A tyrosine in a loop of the target marked one edge of this binding site, and the starting binder approached it with an arginine, a phenylalanine and a glutamate. The target was a Bacteroidota protease with a C-terminal PDZ domain, or possibly one domain of it, and the starting design was a 64-residue helical minibinder. Every structure and outcome here was computed, and none came from an assay.

Target: MLGTDSFDHQWFGEGFNDYTALINLANSKLYDEEEFLNYLNEDNFKQHYQSEIKGVHNDSIAAKYWTDYATYGKLPYRRGLIYAFYLDNQIRVVSNGKFTLRNMLLDLYAIRKEKNNNEILSVDDFITVGAAYLDKRELTDQIARYMIEGQPIDFKTVELIPEFKVEIKNNIPKVSLSENANLLEIYKW

Starting binder: MPPIEDLSPRELLRVLFENKDYMDDDESNFFYFVMFDLSLLDDDETFKKLQEILARVYERIERQ

Predicted structure:
């Protein structure tokens, strides 16, 4: 299972799970385009990039999460969801739409099932599975830079699928859909 | 807060997602497992467990 306790870092168990929940709300039509984009932009990109602690090292989050929840409690959700969105786009771009992040997550689920669903997945498991979808060195560097060291992703330099556009205003990314994009086609299963 | 008995399975998931801060770790684990694989909603026991989770979420909201 890919529950919140299935991985040894909160950015996966909280952030990636929140991303998959969001895309399934969209593909089930429980969220429309405005609701999807509002959650992505207002609740995640805006909140994370305007935060004074957006760049805090992951070890500092783990040390303070329960003692200063008001400050640190949402950071793993937002950082992880933003990285999940980025990684999903990278997998789609590299594979010309053949694969998505869901394909990678199903492979992670299969590994955990082989471990009897009781073992916690590691960053090494994540990278091993992800190496089928992206260059292993690049994936390793992304996790180290963005998830561990906490460097915010610079969306000025990131290629998204053509259905998304990104605008940077006051150093805050804002994603919109291209004119002919269809959210249900992007996130169909 | 809509009555739990009036919610369809998919509406139940929407309400839980919007109030996810009020779920404990076990409830969150189950909720996100269902959110990952929506075919689980075809199971009556899954739907019943989600209703029970939302009942506890509602109680926690009312206590805040």
């Amino acid at each position: 299972m890919l529950g919140t306790d299935s991985f040894d870092h909160q950015w996966f168990g909280e952030g990636f799970n929140d991303y998959t929940a969001l895309i399934n709300l969209a593909n089930s039509k429980l969220y429309d385009e405005e609701e999807f984009l509002n959650y992505l932009n207002e609740d995640n990109f805006k909140q994370h990039y305007q935060s004074e602690i957006k760049g805090v090292h992951n070890d500092s989050i783990a040390a303070k999460y329960w003692t200063d929840y008001a400050t640190y409690g949402k950071l793993p959700y937002r950082r992880g969801l933003i990285y999940a969105f980025y990684l999903d786009n990278q997998i789609r771009v590299v594979s010309n739409g053949k694969f998505t992040l869901r394909n990678m997550l199903l492979d992670l689920y299969a590994i955990r099932k082989e471990k009897n669903n009781n073992e916690i997945l590691s960053v090494d498991d994540f990278i091993t599975v992800g190496a089928a979808y992206l260059d292993k060195r690049e994936l390793t560097d992304q996790i180290a830079r963005y998830m561990i060291e906490g460097q915010p992703i610079d969306f000025k330099t990131v290629e998204l699928i053509p259905e998304f556009k990104v605008e940077i205003k006051n150093n805050i990314p804002k994603v919109s859909l291209s004119e002919n994009a269809n959210l249900l086609e992007i996130y169909k299963w | 807060m809509p009555p739990i008995e009036d919610l369809s399975p998919r509406e139940l998931l929407r309400v839980l997602f919007e109030n996810k801060d009020y779920m404990d770790d076990d409830e969150s684990n189950f909720f996100y497992f269902v959110m990952f694989d929506l075919s689980l909603l075809d199971d009556d026991e899954t739907f019943k467990k989600l209703q029970e989770i939302l009942a506890r979420v509602y109680e926690r909201i009312e206590r805040q």

The binder's first helix lay against that tyrosine, Tyr31, while its second reached the target's N-terminal loop. A script chose substitutions in the binder, and each variant was compared with the incumbent, the best design so far.

The first variant was Arg10Leu + Phe17Gly + Asp25Phe + Phe36Asn. Arg10 had rested on target Leu30, Phe17 lay among target Ala21, Leu25, Tyr31 and Tyr39, Asp25 grazed target Thr4, and Phe36 met target Thr20, Leu105 and Leu106. The set was predicted to be highly detrimental to binding. No reliable pose emerged, plausibly because both phenylalanine contacts were removed together.

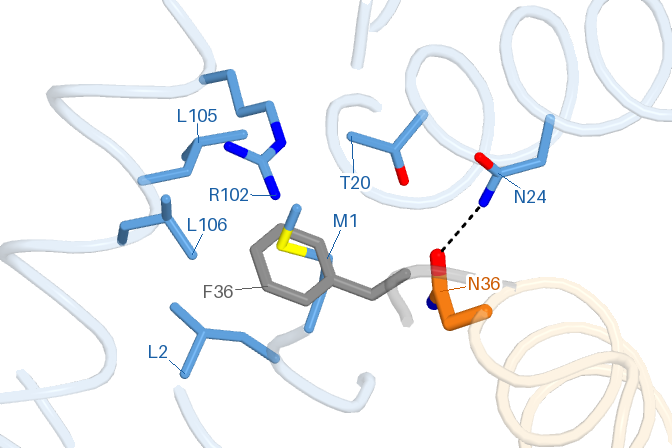
Phe36Asn near target Thr20, Leu105 and Leu106, with the old side chain gray, the new one orange and target residues blue. The close-ups each come from a single predicted structure, whose polar contacts are dashed; the description keeps to bonds found in a majority of the models.

Arg10Lys + Asn29Phe + Phe36Leu + Leu38Gly changed Arg10 and Phe36 again, along with Asn29, which hydrogen-bonded to the backbone of target Thr4, and Leu38, which touched target Asn24. This binder was expected to bind far less avidly than the incumbent. Its placement was uncertain, and no single substitution could be blamed.

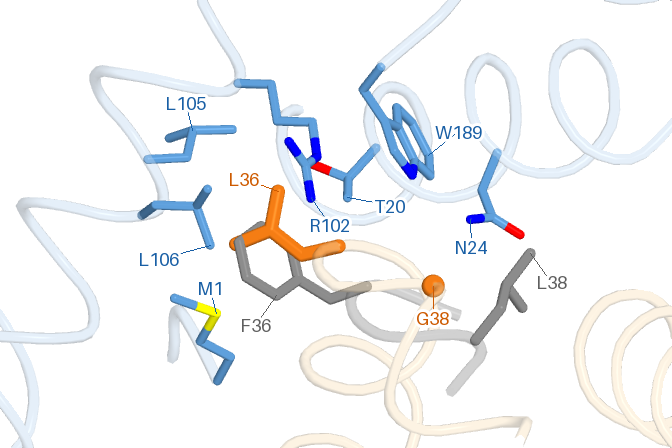
Phe36Leu and Leu38Gly near target Thr20, Asn24 and Leu105.

In Arg10Tyr + Arg14Lys + Asn29Lys + Tyr32Arg, the newly altered residues were Arg14, salt-bridged to target Glu35, and Tyr32, hydrogen-bonded to target Asp18. The modelled interaction became much weaker, with no dependable pose. Lysine and arginine may have been poor stand-ins for the polar contacts at positions 29 and 32.

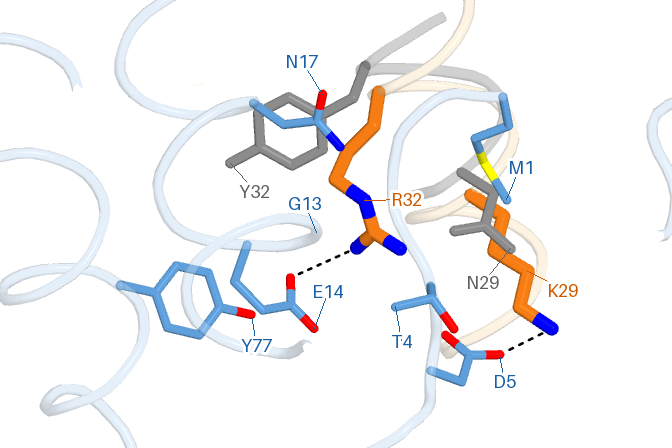
Tyr32Arg and Asn29Lys near target Thr4, Asp5 and Asn17.

Glu62Ala altered a fourth-helix residue that had no steady hold on the target. It was predicted to be about neutral. The alanine also stayed clear of the interface.

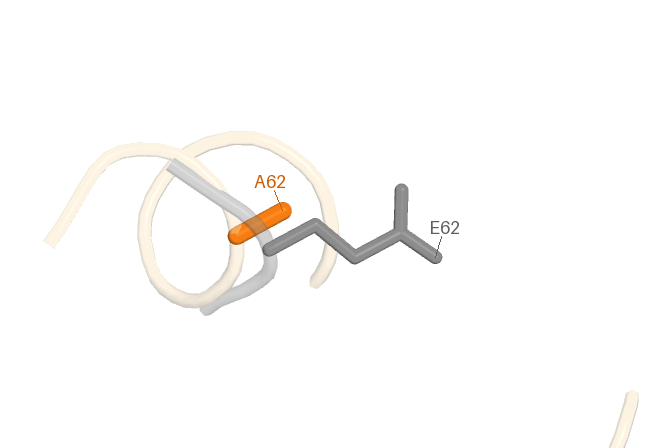
Glu62Ala, with no target residue close enough to draw.

Leu38Tyr replaced the third-helix leucine resting on target Asn24. The binder was expected to bind about as avidly as the incumbent. Tyrosine kept that contact and added a hydrogen bond to the Asn24 backbone, apparently for little net gain.

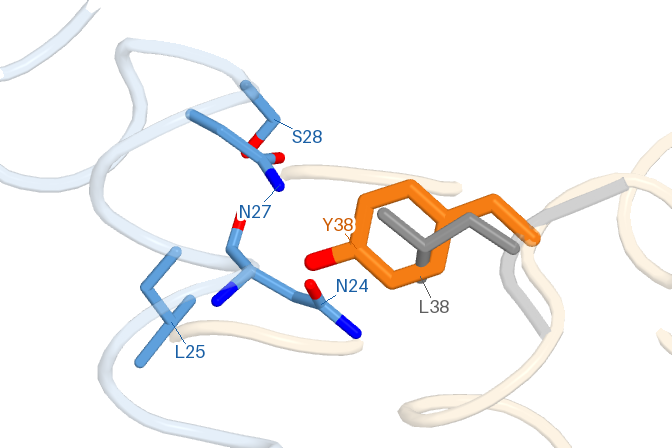
Leu38Tyr beside target Asn24, Leu25 and Ser28.

Phe17Asp + Lys20Arg + Asp21Glu + Phe36Trp changed both of those packed phenylalanines, plus Lys20 and Asp21, which formed salt bridges with target Asp18 and Lys74 respectively. The computed interaction was far weaker, and the binder found no convincing position. Placing a charge in the largely nonpolar surroundings of position 17 was one possible cause.

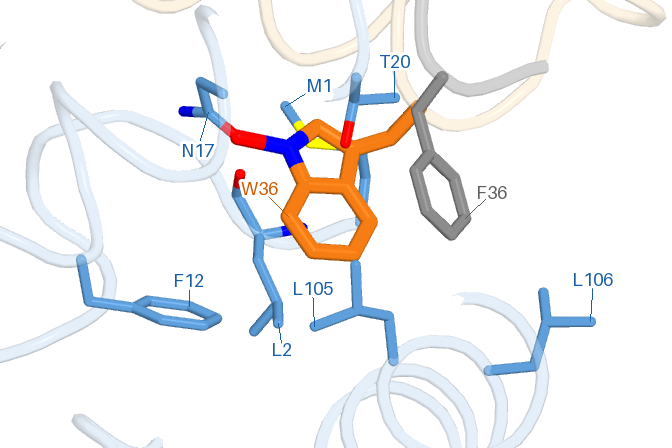
Phe36Trp near target Leu2, Phe12, Leu105 and Leu106.

Next came Arg10Lys + Phe33Glu + Met35Ala + Leu38Tyr. The old residues had touched, in order, target Leu30, Met1, Ala21 with Leu25, and Asn24. The combination was predicted to benefit binding and became the incumbent. Lys10 and Glu33 kept their predecessors' partners, Ala35 gave up Leu25 but retained Ala21 and a backbone hydrogen bond to Asn24, and Tyr38 also reached target Ser28. Binder Phe17 gained target Leu22, and binder Tyr32 now packed against target Asp18. The helices may have settled more snugly, but credit belonged to the set, as Leu38Tyr alone had made little difference.

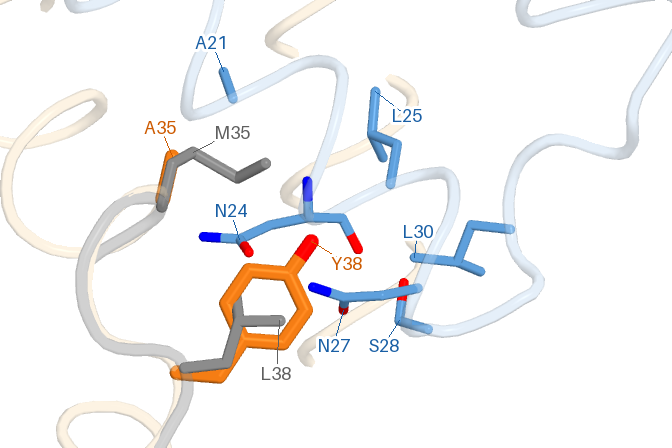
Met35Ala and Leu38Tyr beside target Ala21, Asn24, Leu25 and Ser28.

On this new background, Phe17Leu + Asn29Lys + Phe36Val + Tyr38Met replaced the two rings set against target leucines, the asparagine bonded to the target's N-terminal backbone, and the tyrosine on target Asn24 and Ser28. The binder was expected to bind far less avidly. No trustworthy pose remained, perhaps because smaller side chains could not fill the rings' places.

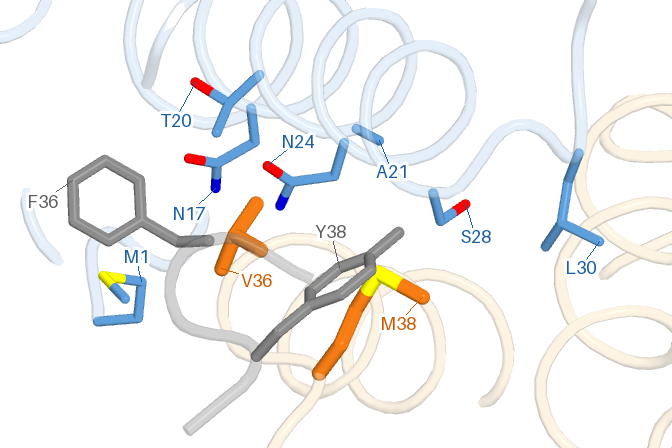
Phe36Val and Tyr38Met near target Thr20, Ala21, Asn24 and Ser28.

Phe36Met changed only the ring lying against target Leu2, Thr20, Leu105, Leu106 and Tyr109. It made the modelled interaction much weaker. Methionine touched just target Asn17 and Thr20, and the backbone hydrogen bonds from this position to target Asn24 and Arg102 disappeared. Binder Glu33 also lost target Met1. Being hydrophobic was evidently not enough, and the patch seemed to suit a broad, rigid ring.

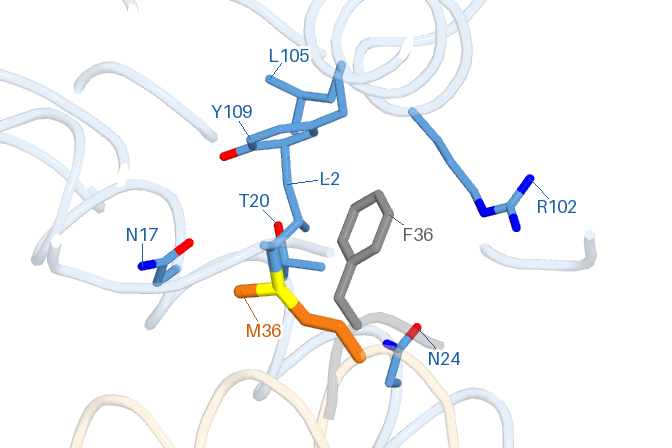
Phe36Met among target Leu2, Asn17, Thr20, Leu105 and Tyr109.

Phe17Leu, now alone, replaced the ring contacting target Asp18, Ala21, Leu22, Leu25, Tyr31 and Tyr39. It was predicted to be strongly detrimental. Leucine kept only Ala21 and Tyr39, and binder Tyr32 stopped packing on target Asp18. The shorter side chain probably could not span the pocket.

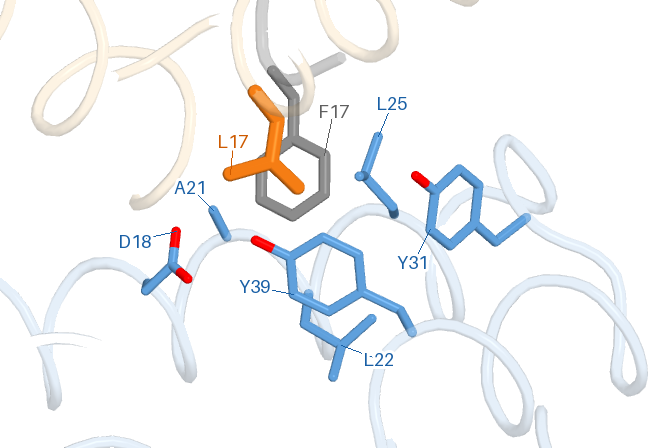
Phe17Leu among target Ala21, Leu22, Leu25, Tyr31 and Tyr39.

Phe17Met put a flexible chain in place of the same ring. This binder was also expected to bind far less avidly than the incumbent. Methionine reached target Ala21, Leu25 and Tyr39 but missed Asp18, Leu22 and Tyr31, and binder Glu18 lost its hydrogen bond to Tyr31. Length apparently could not replace an aromatic face.

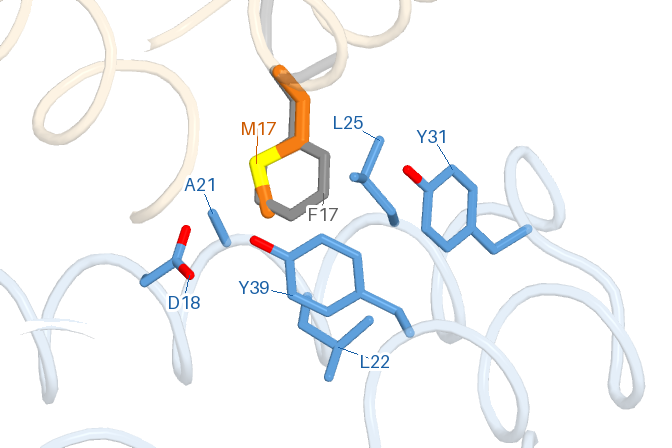
Phe17Met among target Ala21, Leu25, Tyr31 and Tyr39.

Glu18Pro changed the first-helix glutamate that hydrogen-bonded to target Tyr31. The predicted interaction became weaker. Proline made no lasting contact with the target. It could not supply that side-chain bond and may also have strained the helix.

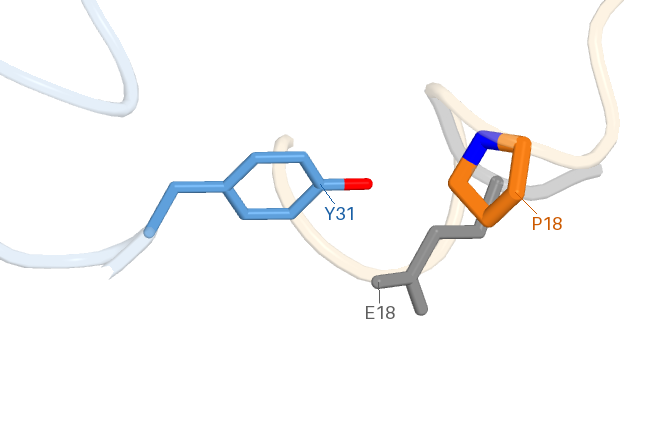
Glu18Pro beside target Tyr31.

Phe17Arg + Tyr32Ser + Phe36Ser + Tyr38Gln exchanged the rings facing target Leu25, Asp18, Leu105 and Asn24, respectively, for polar side chains. It was predicted to be severely detrimental, and no credible complex formed. That was consistent with the single substitutions at positions 17 and 36.

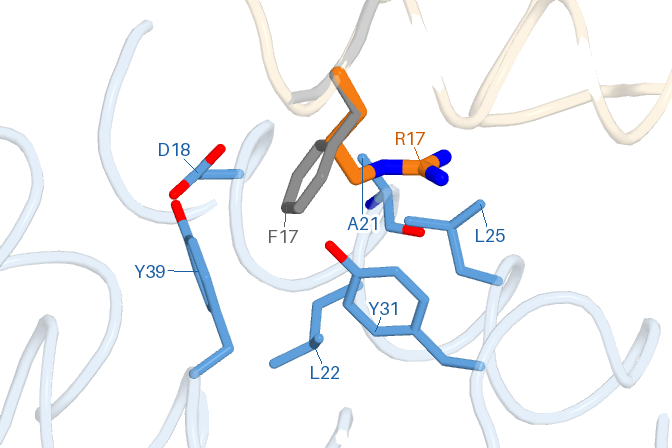
Phe17Arg, with the variant laid onto the earlier design's pose, near target Leu25, Tyr31 and Tyr39.

Arg14Phe + Phe17Val + Tyr32Ser + Phe36Gln replaced three of those rings, together with the arginine that bonded to target Glu35 and the Leu30 backbone. The binder was expected to bind much less avidly. Its pose was unresolved, and a new ring at position 14 seemingly could not offset the losses.

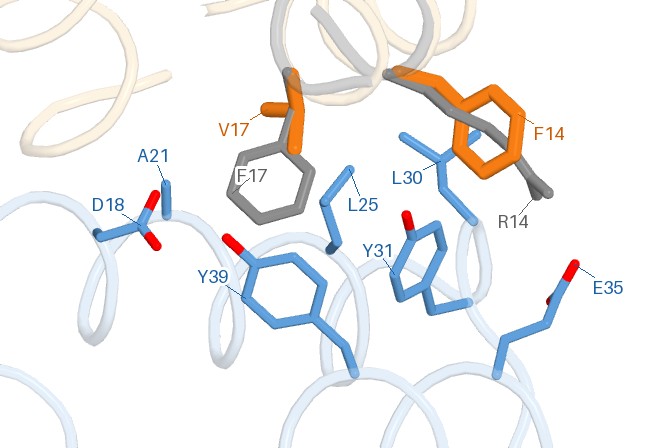
Arg14Phe and Phe17Val, with the variant laid onto the earlier design's pose, near target Leu30, Tyr31 and Glu35.

Glu18Asp shortened the acidic side chain bonded to target Tyr31. It made the computed interaction stronger, and the variant became the incumbent. Aspartate kept the same hydrogen bond, so the contacts did not explain the gain, though a shorter chain might have had less freedom to lose on binding.

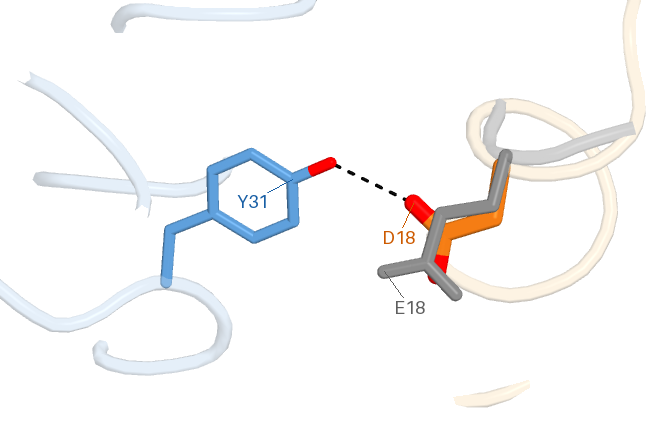
Glu18Asp beside target Tyr31.

Thr46Val changed a fourth-helix residue with no consistent target contact. It was predicted to be roughly neutral. Valine also lay away from the interface, and the loss of a hydrogen bond from binder Asn29 to target Thr4 had little apparent cost.

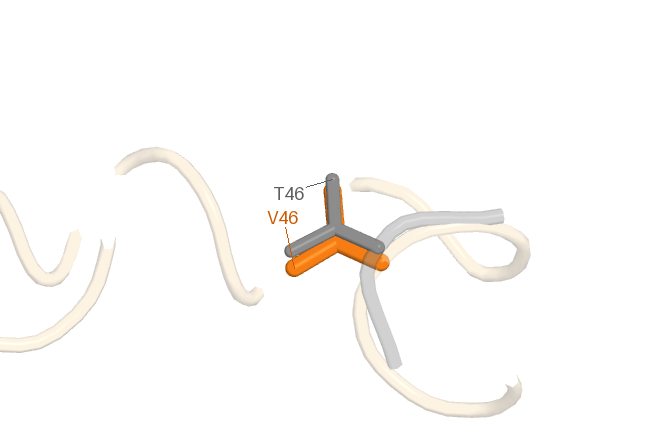
Thr46Val, with no target residue near enough to draw.

In Asn29Ser + Glu33Pro + Phe36Asn + Tyr38Met, the first two old residues had held the target's N-terminal loop, Phe36 its leucine patch, and Tyr38 its Asn24. The binder was expected to bind less avidly than the incumbent. Ser29 still bonded to target Thr4, Pro33 only brushed target Gly3, and Met38 lay along target Asn24, Leu25 and Ser28. Asn36 left the leucines and hydrogen-bonded to target Thr20 and the backbones of Asn17 and Ala21. Those bonds may have softened the loss of the ring, although the other substitutions made this uncertain.

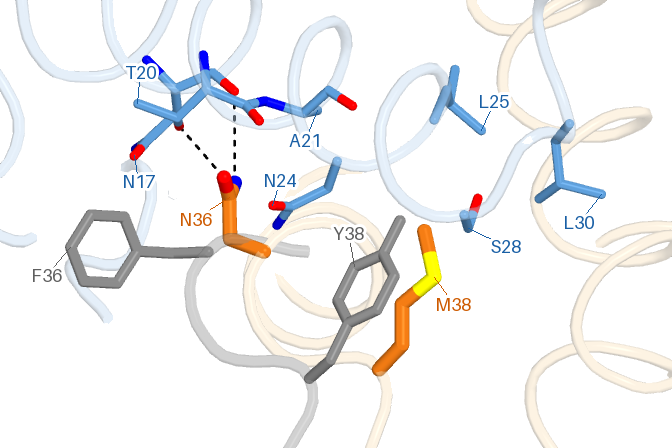
Phe36Asn and Tyr38Met near target Asn17, Thr20, Ala21, Asn24 and Ser28.

The best design overall carried Arg10Lys + Glu18Asp + Phe33Glu + Met35Ala + Leu38Tyr. It was predicted to bind far better than the start, with a confidently modelled interface.

Final binder: MPPIEDLSPKELLRVLFDNKDYMDDDESNFFYEVAFDYSLLDDDETFKKLQEILARVYERIERQ

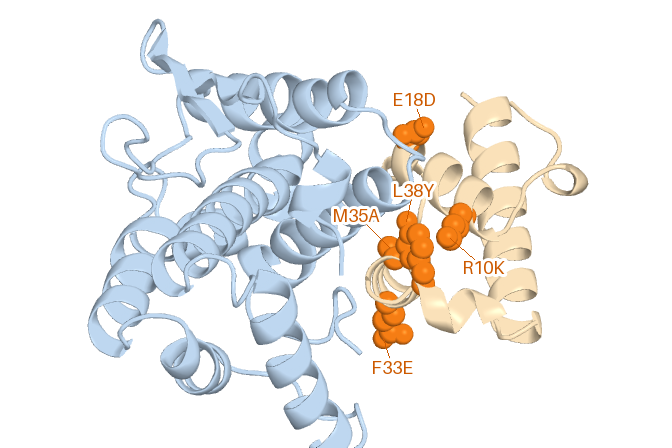
The final complex, with the target pale blue, the binder pale orange and side chains that differ from the start as orange spheres.

The predictions favored two phenylalanine anchors on the binder: position 17 among target Leu22, Leu25, Tyr31 and Tyr39, and position 36 against target Leu2, Leu105 and Leu106. Every variant that replaced either fared worse, and even hydrophobic stand-ins were costly, namely leucine or methionine at 17 and methionine at 36. At binder position 18, they favored a short acid bonded to target Tyr31 and disfavored proline.

Around the anchors, the favored design kept Arg14 paired with target Glu35, Lys20 and Tyr32 with target Asp18, Asp21 with target Lys74, and Asn29 with the target's N-terminal loop, although none was tested alone. Binder Lys10, Glu33, Ala35 and Tyr38 were favored as a group, while the fourth-helix substitutions, away from the target, made little predicted difference.